The target was the bacterial sulfur reduction protein DsrE.

Target sequence: MSEEKEKIVFVATHAGEDPERATFPLMLANAAQSMDMEAVVVLQGDGVYLAKKGYADDITFPGLTPLKQLVENYVANGGKFLT

Starting nanobody, numbered sequentially along its chain: QVQLQESGGGLVQAGGSLRLSCKASGITIRGILMTWYRQAPGKERELVALIFTKRPLFTVDSVKGRFTISRDNVQNTVYLEMNNLKPEDTAVYYCNADDAAIDERYWGQGTQVTVSS

Structure prediction before any mutation:
Amino acid sequence: MSEEKEKIVFVATHAGEDPERATFPLMLANAAQSMDMEAVVVLQGDGVYLAKKGYADDITFPGLTPLKQLVENYVANGGKFLT
Amino acid sequence: QVQLQESGGGLVQAGGSLRLSCKASGITIRGILMTWYRQAPGKERELVALIFTKRPLFTVDSVKGRFTISRDNVQNTVYLEMNNLKPEDTAVYYCNADDAAIDERYWGQGTQVTVSS
């Protein structure tokens, strides 16, 4: 019997207008990838801007990892953005 | 009608332990991002820990190994177990529910934690 990698979907509805909430889906996706799960980030509403190259580069919130780093890690580990 | 009620705060000596509870009503926490924040006087609100499913997904470095977030979906309650408390942990602790599916965010009123040296 084969066993598929667990898959979990995160919805991103915010971008630069709300840096904290923009960051959460990517934090969750990175955490899921670190646990050997497949993470899928679905972009909705203002979250669609996160797929634009360079857009996330300046999105930060005190105490959280910069969104740029989270996006880079997510993609480097095979993550994709869906709309 | 959605309410988050924190409890379990208080005054404790350094090295002590507390367990915070966040009871939710009007919303089912299953499938909801649940988070503990804290805010000390004169400081910005800080993310402490978050949980989405059954295991913690994030714990801030300053409390890693000392604080543990957990959830009980039957009791509709989220917990923050705090051990080896330090004076710098003194803050008001807030529970937060973030339902991305409807783009809604809910806050509790907070519970004070004071750690004396």
């Amino acid at each position: 019997m084969s066993e598929e990698k667990e898959k979990i979907v995160f919805v991103a509805t915010h971008a630069g207008e709300d840096p904290e909430r923009a960051t959460f889906p990517l934090m969750l996706a990175n955490a899921a990838q670190s646990m050997d799960m497949e993470a899928v980030v679905v972009l909705q509403g203002d979250g669609v801007y996160l797929a634009k190259k360079g857009y996330a580069d300046d999105i930060t919130f005190p105490g959280l990892t910069p969104l740029k780093q989270l996006v880079e890690n997510y993609v480097a580990n095979g993550g994709k953005f869906l709309t | 009608q959605v309410q988050l009620q924190e409890s379990g705060g208080g005054l404790v000596q350094a090295g002590g332990s507390l367990r915070l509870s966040c009871k939710a009503s009007g919303i089912t926490i299953r499938g909801i991002l649940m988070t503990w924040y804290r805010q000390a006087p004169g400081k910005e609100r800080e993310l402490v820990a978050l949980i989405f499913t059954k295991r913690p997904l994030f714990t801030v470095d300053s409390v890693k190994g000392r604080f543990t977030i957990s959830r009980d979906n039957v009791q509709n309650t989220v917990y923050l177990e705090m051990n080896n408390l330090k004076p710098e942990d003194t803050a008001v602790y807030y529970c937060n529910a973030d339902d991305a599916a409807i783009d809604e965010r809910y806050w509790g009123q907070g519970t004070q934690v004071t750690v004396s040296s």

Every structure and binding outcome here was computed rather than measured.

The first design carried E104R in the binder's CDR3, where Glu104 had only grazed the target's Arg21. Predicted binding was essentially unchanged, and the starting nanobody remained the incumbent. Arg104 found no lasting partner, although the binder's Arg55 gained a salt bridge to the target's Glu6. The tolerance of a charge reversal suggested that position 104 contributed little.

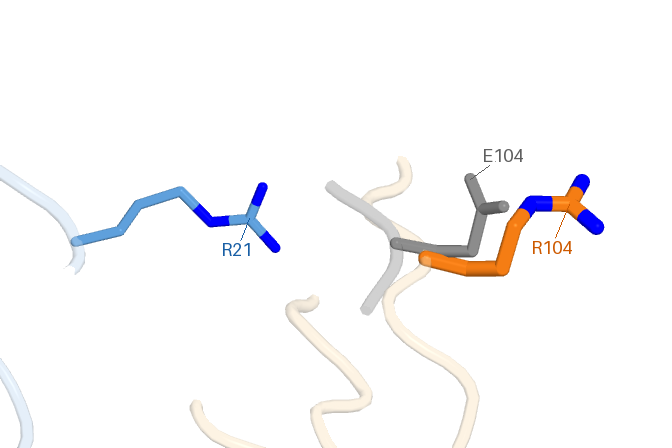
E104R near the target's Arg21, with the old side chain in gray, the new one in orange and target residues in blue. Only one of the repeated predictions is pictured each time, with dashes for its possible hydrogen bonds; some don't hold up in repeat predictions, and the text doesn't count them.

Next door, D103W replaced an aspartate that hydrogen-bonded to the target's His14 and formed a salt bridge with its Arg21. This design underperformed the incumbent in silico. It could not be placed on the target with confidence, so its new contacts were unknown. Trading a small anion for a bulky, neutral ring probably removed an electrostatic anchor.

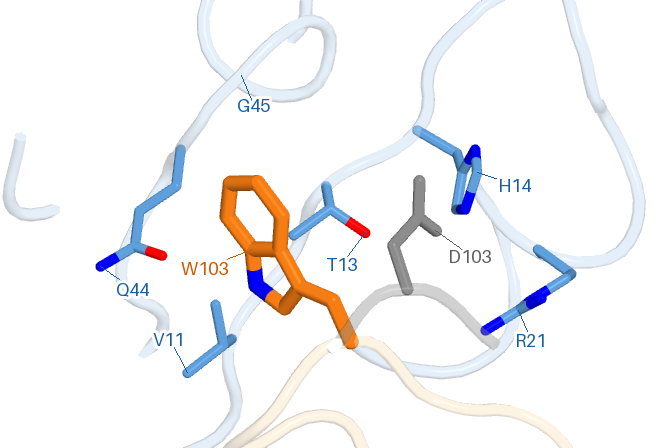
D103W among the target's Val11, Thr13, His14, Arg21, Gln44 and Gly45.

In CDR2, F58A removed an aromatic ring that rested against the target's Met27. The design was on a par with the incumbent in silico and was not kept. Ala58 only brushed the target's Met27 and Gly63, and the binder shifted. Its Leu47, Phe52 and Leu57 lost some packing, while new contacts included Thr53 against the target's Met35 and a backbone hydrogen bond from Ala100 to the target's Val11. Gains and losses may have cancelled.

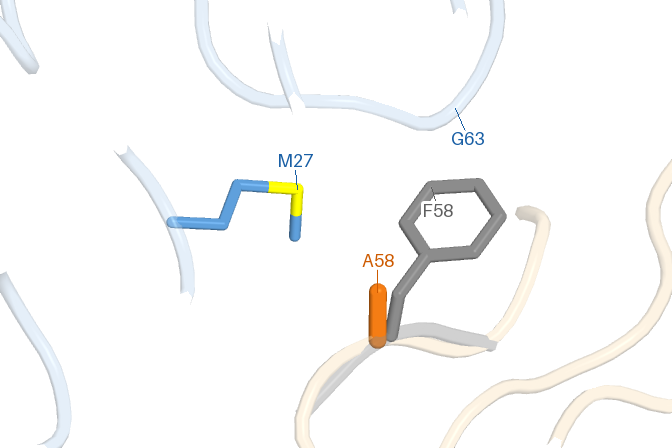
F58A by the target's Met27 and Gly63, with the old binder overlaid on the new pose.

D98L put a hydrophobic side chain in place of a CDR3 aspartate that had been salt-bridged to the target's Arg21. Predicted binding was far stronger, and this design became the incumbent. Leu98 packed against the target's Phe24, and the pose shifted. The binder's Leu50, Thr53 and Phe58 picked up the target's Met27, Met35 and Gly63, respectively, while its Leu47, Phe52 and Leu57 gave up some packing. Burying a charge carries a cost in lost hydration, so leucine probably suited this spot beside an aromatic ring better, even without the salt bridge.

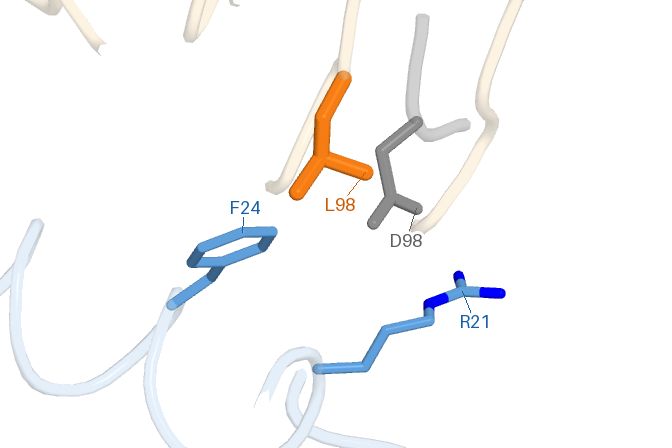
D98L with the target's Arg21 and Phe24.

On the D98L background, P56F changed a CDR2 proline that had no persistent contact with the target. The design underperformed by a wide margin in silico. Phe56 merely skimmed the target's Leu28, and the binder's Thr53, Phe58 and Asp103 lost their packing on the target's Met35, Leu64 and Val11, respectively. The large ring seemed to unsettle the interface while offering little in return.

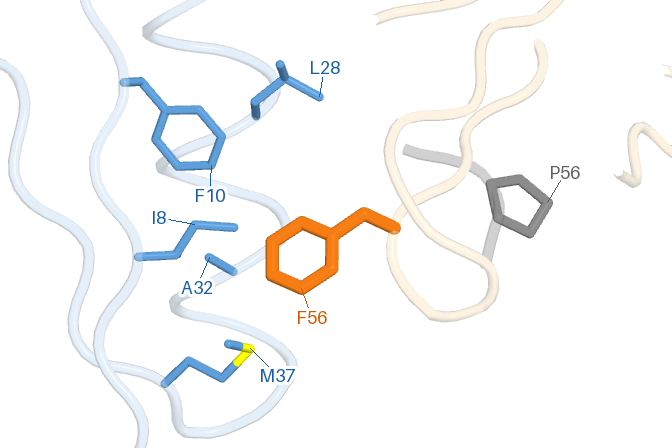
P56F near the target's Ile8, Phe10, Leu28, Ala32 and Met37, with the old binder overlaid on the new pose.

K54P introduced a proline into the same loop, replacing a lysine that likewise lacked a regular partner on the target. Predicted binding hardly moved, and the incumbent stayed. Pro54 did not engage the target either. Apparently this position needed neither a positive charge nor much backbone freedom.

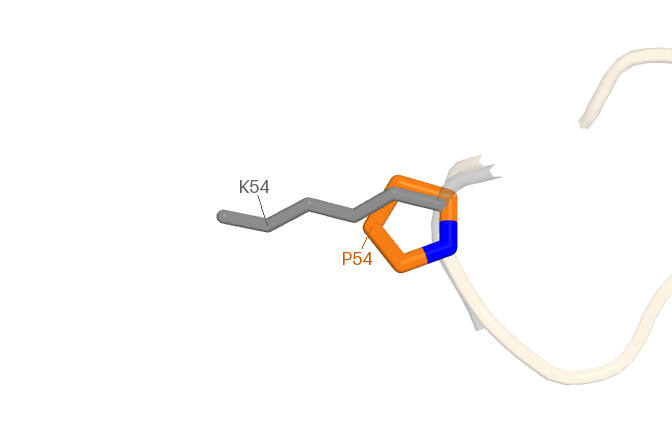
K54P, with no target residue close enough to be drawn.

The mutation L50Y enlarged a CDR2 leucine that lay against the target's Phe24 and Met27. Much weaker predicted binding followed. Tyr50 kept both partners and also reached the target's Leu64, which the binder's Phe58 no longer packed on, while the binder's Leu57 gained the target's Ala31. These contacts did not clearly explain the drop, though the larger, more polar ring may have crowded its neighbours.

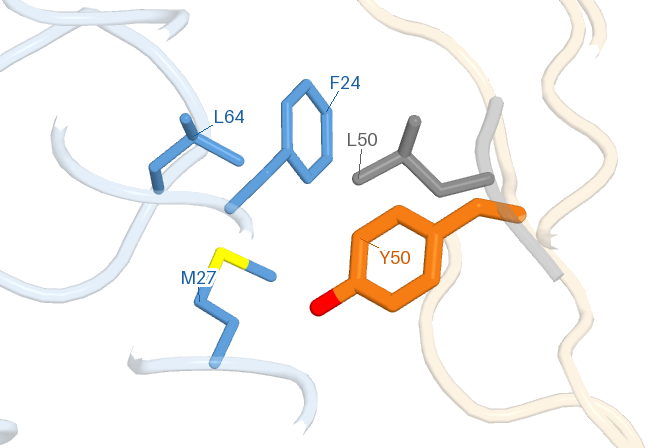
L50Y beside the target's Phe24, Met27 and Leu64.

P56L offered an aliphatic side chain in place of the binder's unengaged Pro56. In silico, the design roughly matched the incumbent, which was retained. Leu56 nestled against the target's Ile8, Phe10, Ala31 and Ala32 in a shifted pose, and other gains included a salt bridge from the binder's Arg55 to the target's Glu6. However, the binder's Leu33, Thr53 and Phe58 let go of the target's Leu28, Met35 and Gly63. Leucine seemed easier to accommodate than phenylalanine, but its new contacts came at the expense of old ones.

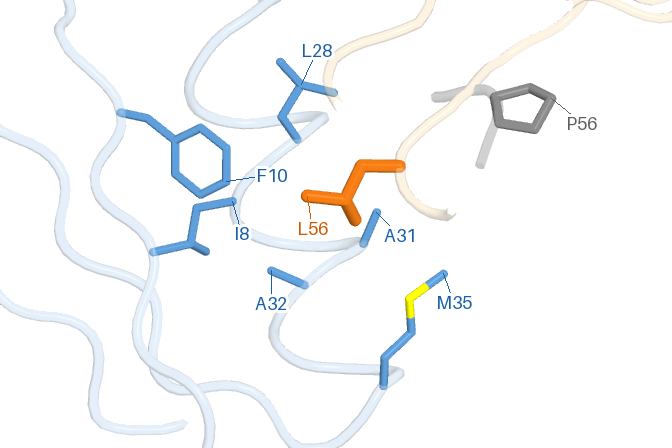
P56L among the target's Ile8, Phe10, Leu28, Ala31, Ala32 and Met35, with the old binder overlaid on the new pose.

In CDR3, A100V added bulk to an alanine whose backbone hydrogen-bonded to that of the target's Val11. Predicted binding was far weaker. Val100 preserved the bond and packed against the target's Phe10 and Leu28, and the binder's Leu47 and Phe52 regained earlier contacts. Yet its Leu50, Thr53 and Leu98 parted from the target's Met27, Met35 and Phe24, undoing contacts that had arrived with D98L. The branched side chain may have levered the binder out of that arrangement.

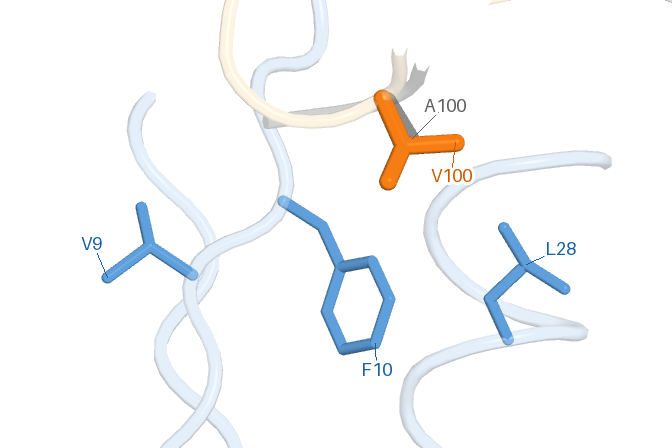
A100V with the target's Val9, Phe10 and Leu28.

D103N neutralized the binder's Asp103, which in this incumbent packed against the target's Val11 and Thr13, hydrogen-bonded to that threonine and paired with the target's Arg21. The design underperformed severely in silico. No reliable pose emerged. Because asparagine is close to aspartate in shape and can still form hydrogen bonds, the result pointed to the negative charge as the important feature.

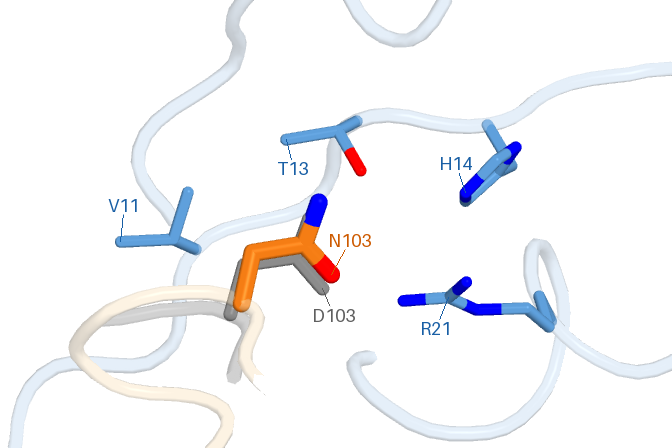
D103N, overlaid on the earlier design's pose, with the target's Val11, Thr13, His14 and Arg21.

L33I exchanged a CDR1 leucine, seated against the target's Phe24 and Leu28, for its isomer. Predicted binding weakened sharply. Ile33 met the target's Phe10 instead, and the binder moved, reshuffling the CDR2 contacts and taking its Leu50 and Thr53 off the target's Met27 and Met35. Isoleucine branches closer to the backbone, so the site probably depended on leucine's shape as well as its hydrophobicity.

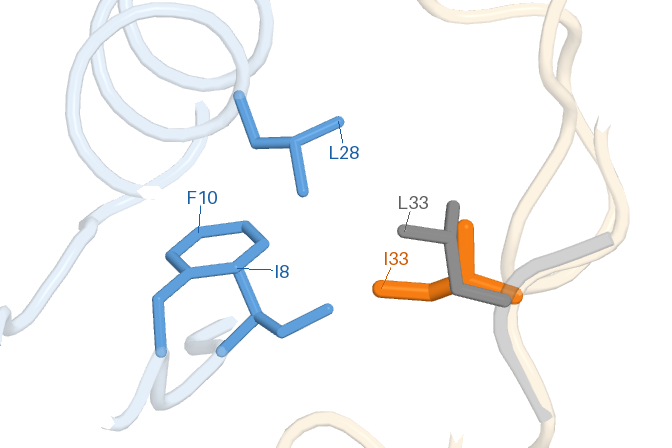
L33I near the target's Ile8, Phe10 and Leu28, with the old binder overlaid on the new pose.

With A101L, a longer side chain replaced a CDR3 alanine that lightly touched the target's Val9 and Val11. This design greatly underperformed the incumbent in silico. Leu101 packed against the target's Val9, and the binder's Phe52 and Leu57 added contacts with the target's Met35 and Ala31. Those gains left the outcome unexplained, a reminder that more contact need not mean a better fit.

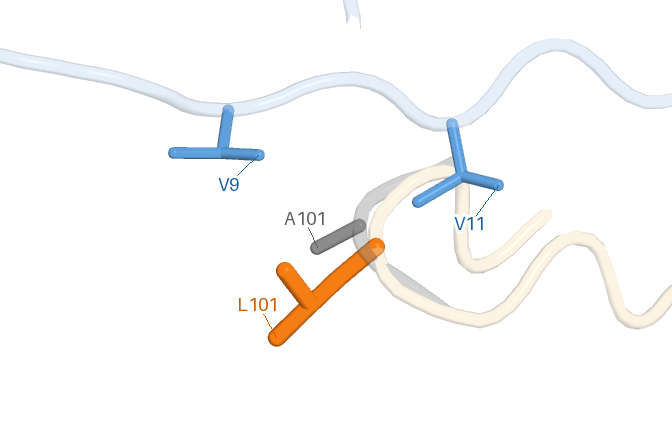
A101L beside the target's Val9 and Val11.

L50D placed a carboxylate where the binder's Leu50 met the target's Phe24 and Met27. The result was far weaker predicted binding. The pose was uncertain, but a charge would be poorly hydrated against such a nonpolar surface. Together with L50Y, this suggested that the position called for a medium-sized hydrophobic residue.

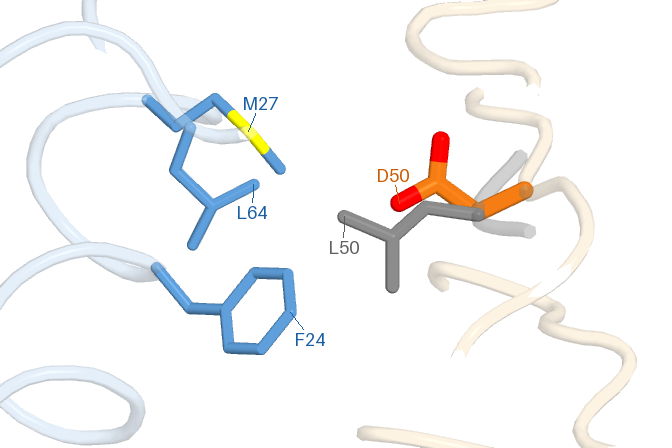
L50D with the target's Phe24, Met27 and Leu64.

D103S shortened the CDR3 aspartate that engaged the target's Val11, Thr13 and Arg21. In silico, the design underperformed heavily. It yielded no trustworthy placement on the target. Serine can form hydrogen bonds but not a salt bridge. Large, similar-sized and small neutral replacements had now all fallen short, making the lost charge the likeliest common cause.

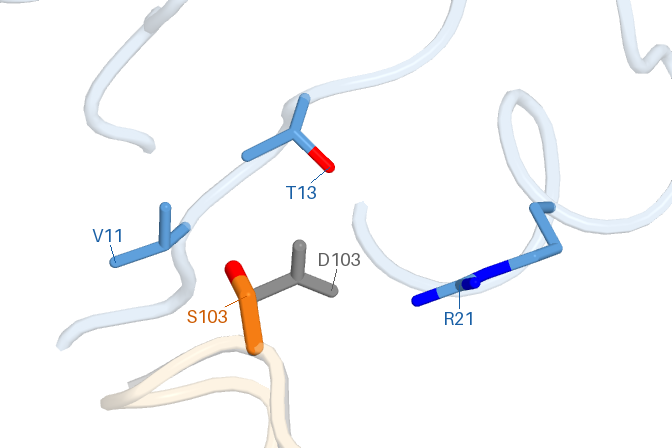
D103S, overlaid on the earlier design's pose, with the target's Val11, Thr13 and Arg21.

L98R introduced a long, positive side chain where the binder's Leu98 leaned on the target's Phe24. Predicted binding was much weaker than the incumbent's. The complex had no dependable pose from which to read contacts. Arginine plausibly spoiled the nonpolar packing and was repelled by the target's nearby Arg21. Leucine had fared better here than a residue of either charge.

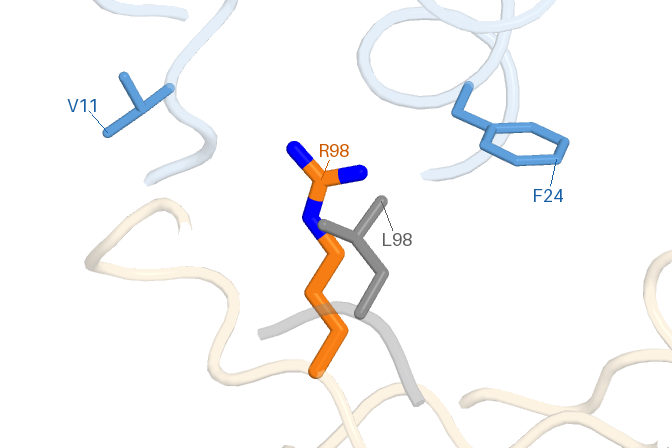
L98R near the target's Val11 and Phe24.

R105D reversed the charge of a CDR3 arginine that lay against the target's Arg21, positive beside positive. The design outperformed the incumbent in silico and replaced it, carrying D98L+R105D forward. Asp105 formed a salt bridge with that same target arginine. The likely explanation was that a repulsion had become an attraction, supporting the one already supplied by the binder's Asp103.

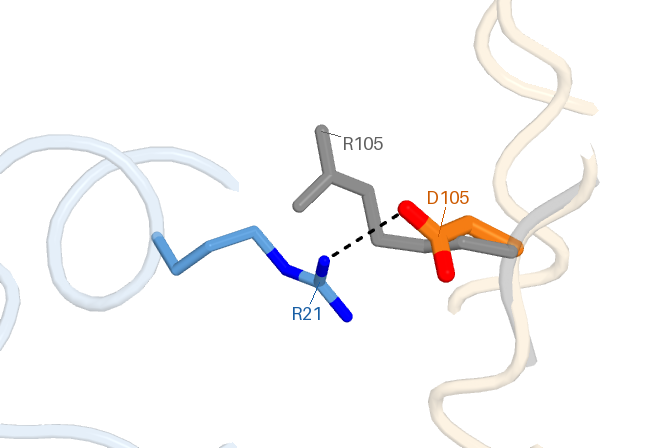
R105D beside the target's Arg21.

P56F was then applied to the D98L+R105D background, in which the binder's Pro56 still made no sustained contact with the target. Predicted binding was far weaker, and the mutation was dropped. This time Phe56 settled against the target's Met27 and Ala31, but the binder's Leu50 lost the target's Phe24. On both backgrounds, the ring appeared to disrupt packing that was worth more than anything it added.

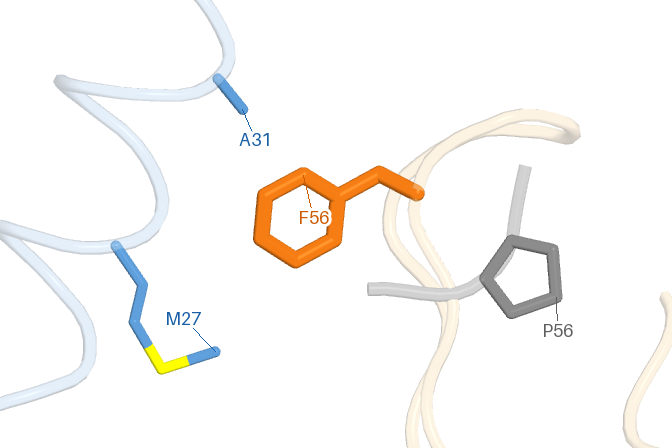
P56F with the target's Met27 and Ala31.

The best design overall was D98L+R105D. It far outperformed the starting nanobody in silico, and its interface was predicted with confidence.

Final sequence: QVQLQESGGGLVQAGGSLRLSCKASGITIRGILMTWYRQAPGKERELVALIFTKRPLFTVDSVKGRFTISRDNVQNTVYLEMNNLKPEDTAVYYCNALDAAIDEDYWGQGTQVTVSS

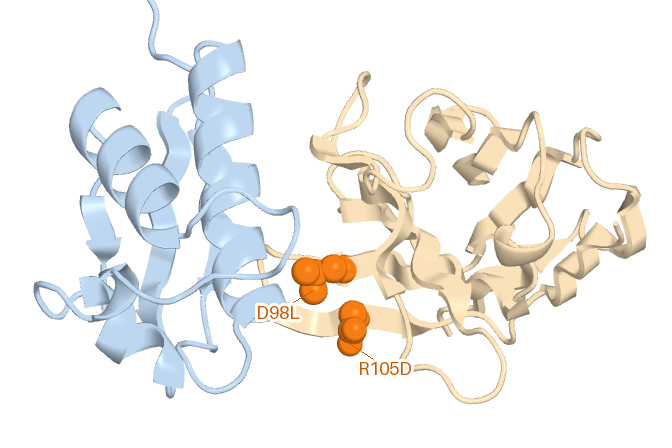
The whole final complex, with the target in pale blue, the binder in pale orange and the side chains changed by D98L+R105D as orange spheres.

The predictions favored a binder that covered the target's hydrophobic helical patch of Phe24, Met27 and Leu28 with closely fitting nonpolar side chains. Leucine was the best residue tried at binder positions 33, 50 and 98. Around this core, the binder's Phe52 met the target's Phe10 and Leu28, its Thr53 met the target's Met35, and its Leu47 and Phe58 covered the target loop bearing Phe61, Gly63 and Leu64.

They also favored negative charge facing the target's Arg21, supplied by the binder's Asp103 and Asp105. Hydrogen bonds completed the interface, from the binder's Asp103 to the target's Thr13, from its framework Tyr37 to the target's Glu20, and from its Ala100 backbone to the target's Val11.

The changes to avoid in the binder were a neutral residue at 103, a positive one at 105, charge at 50 or 98, isoleucine at 33, aromatic bulk at 50 or 56, and larger replacements for the alanines at 100 and 101. Positions 54, 58 and 104 tolerated the mutations tried but gained nothing from them. Stronger predicted binding came with matching each side chain to its neighbour: a leucine against the target's Phe24, and aspartates beside its Arg21.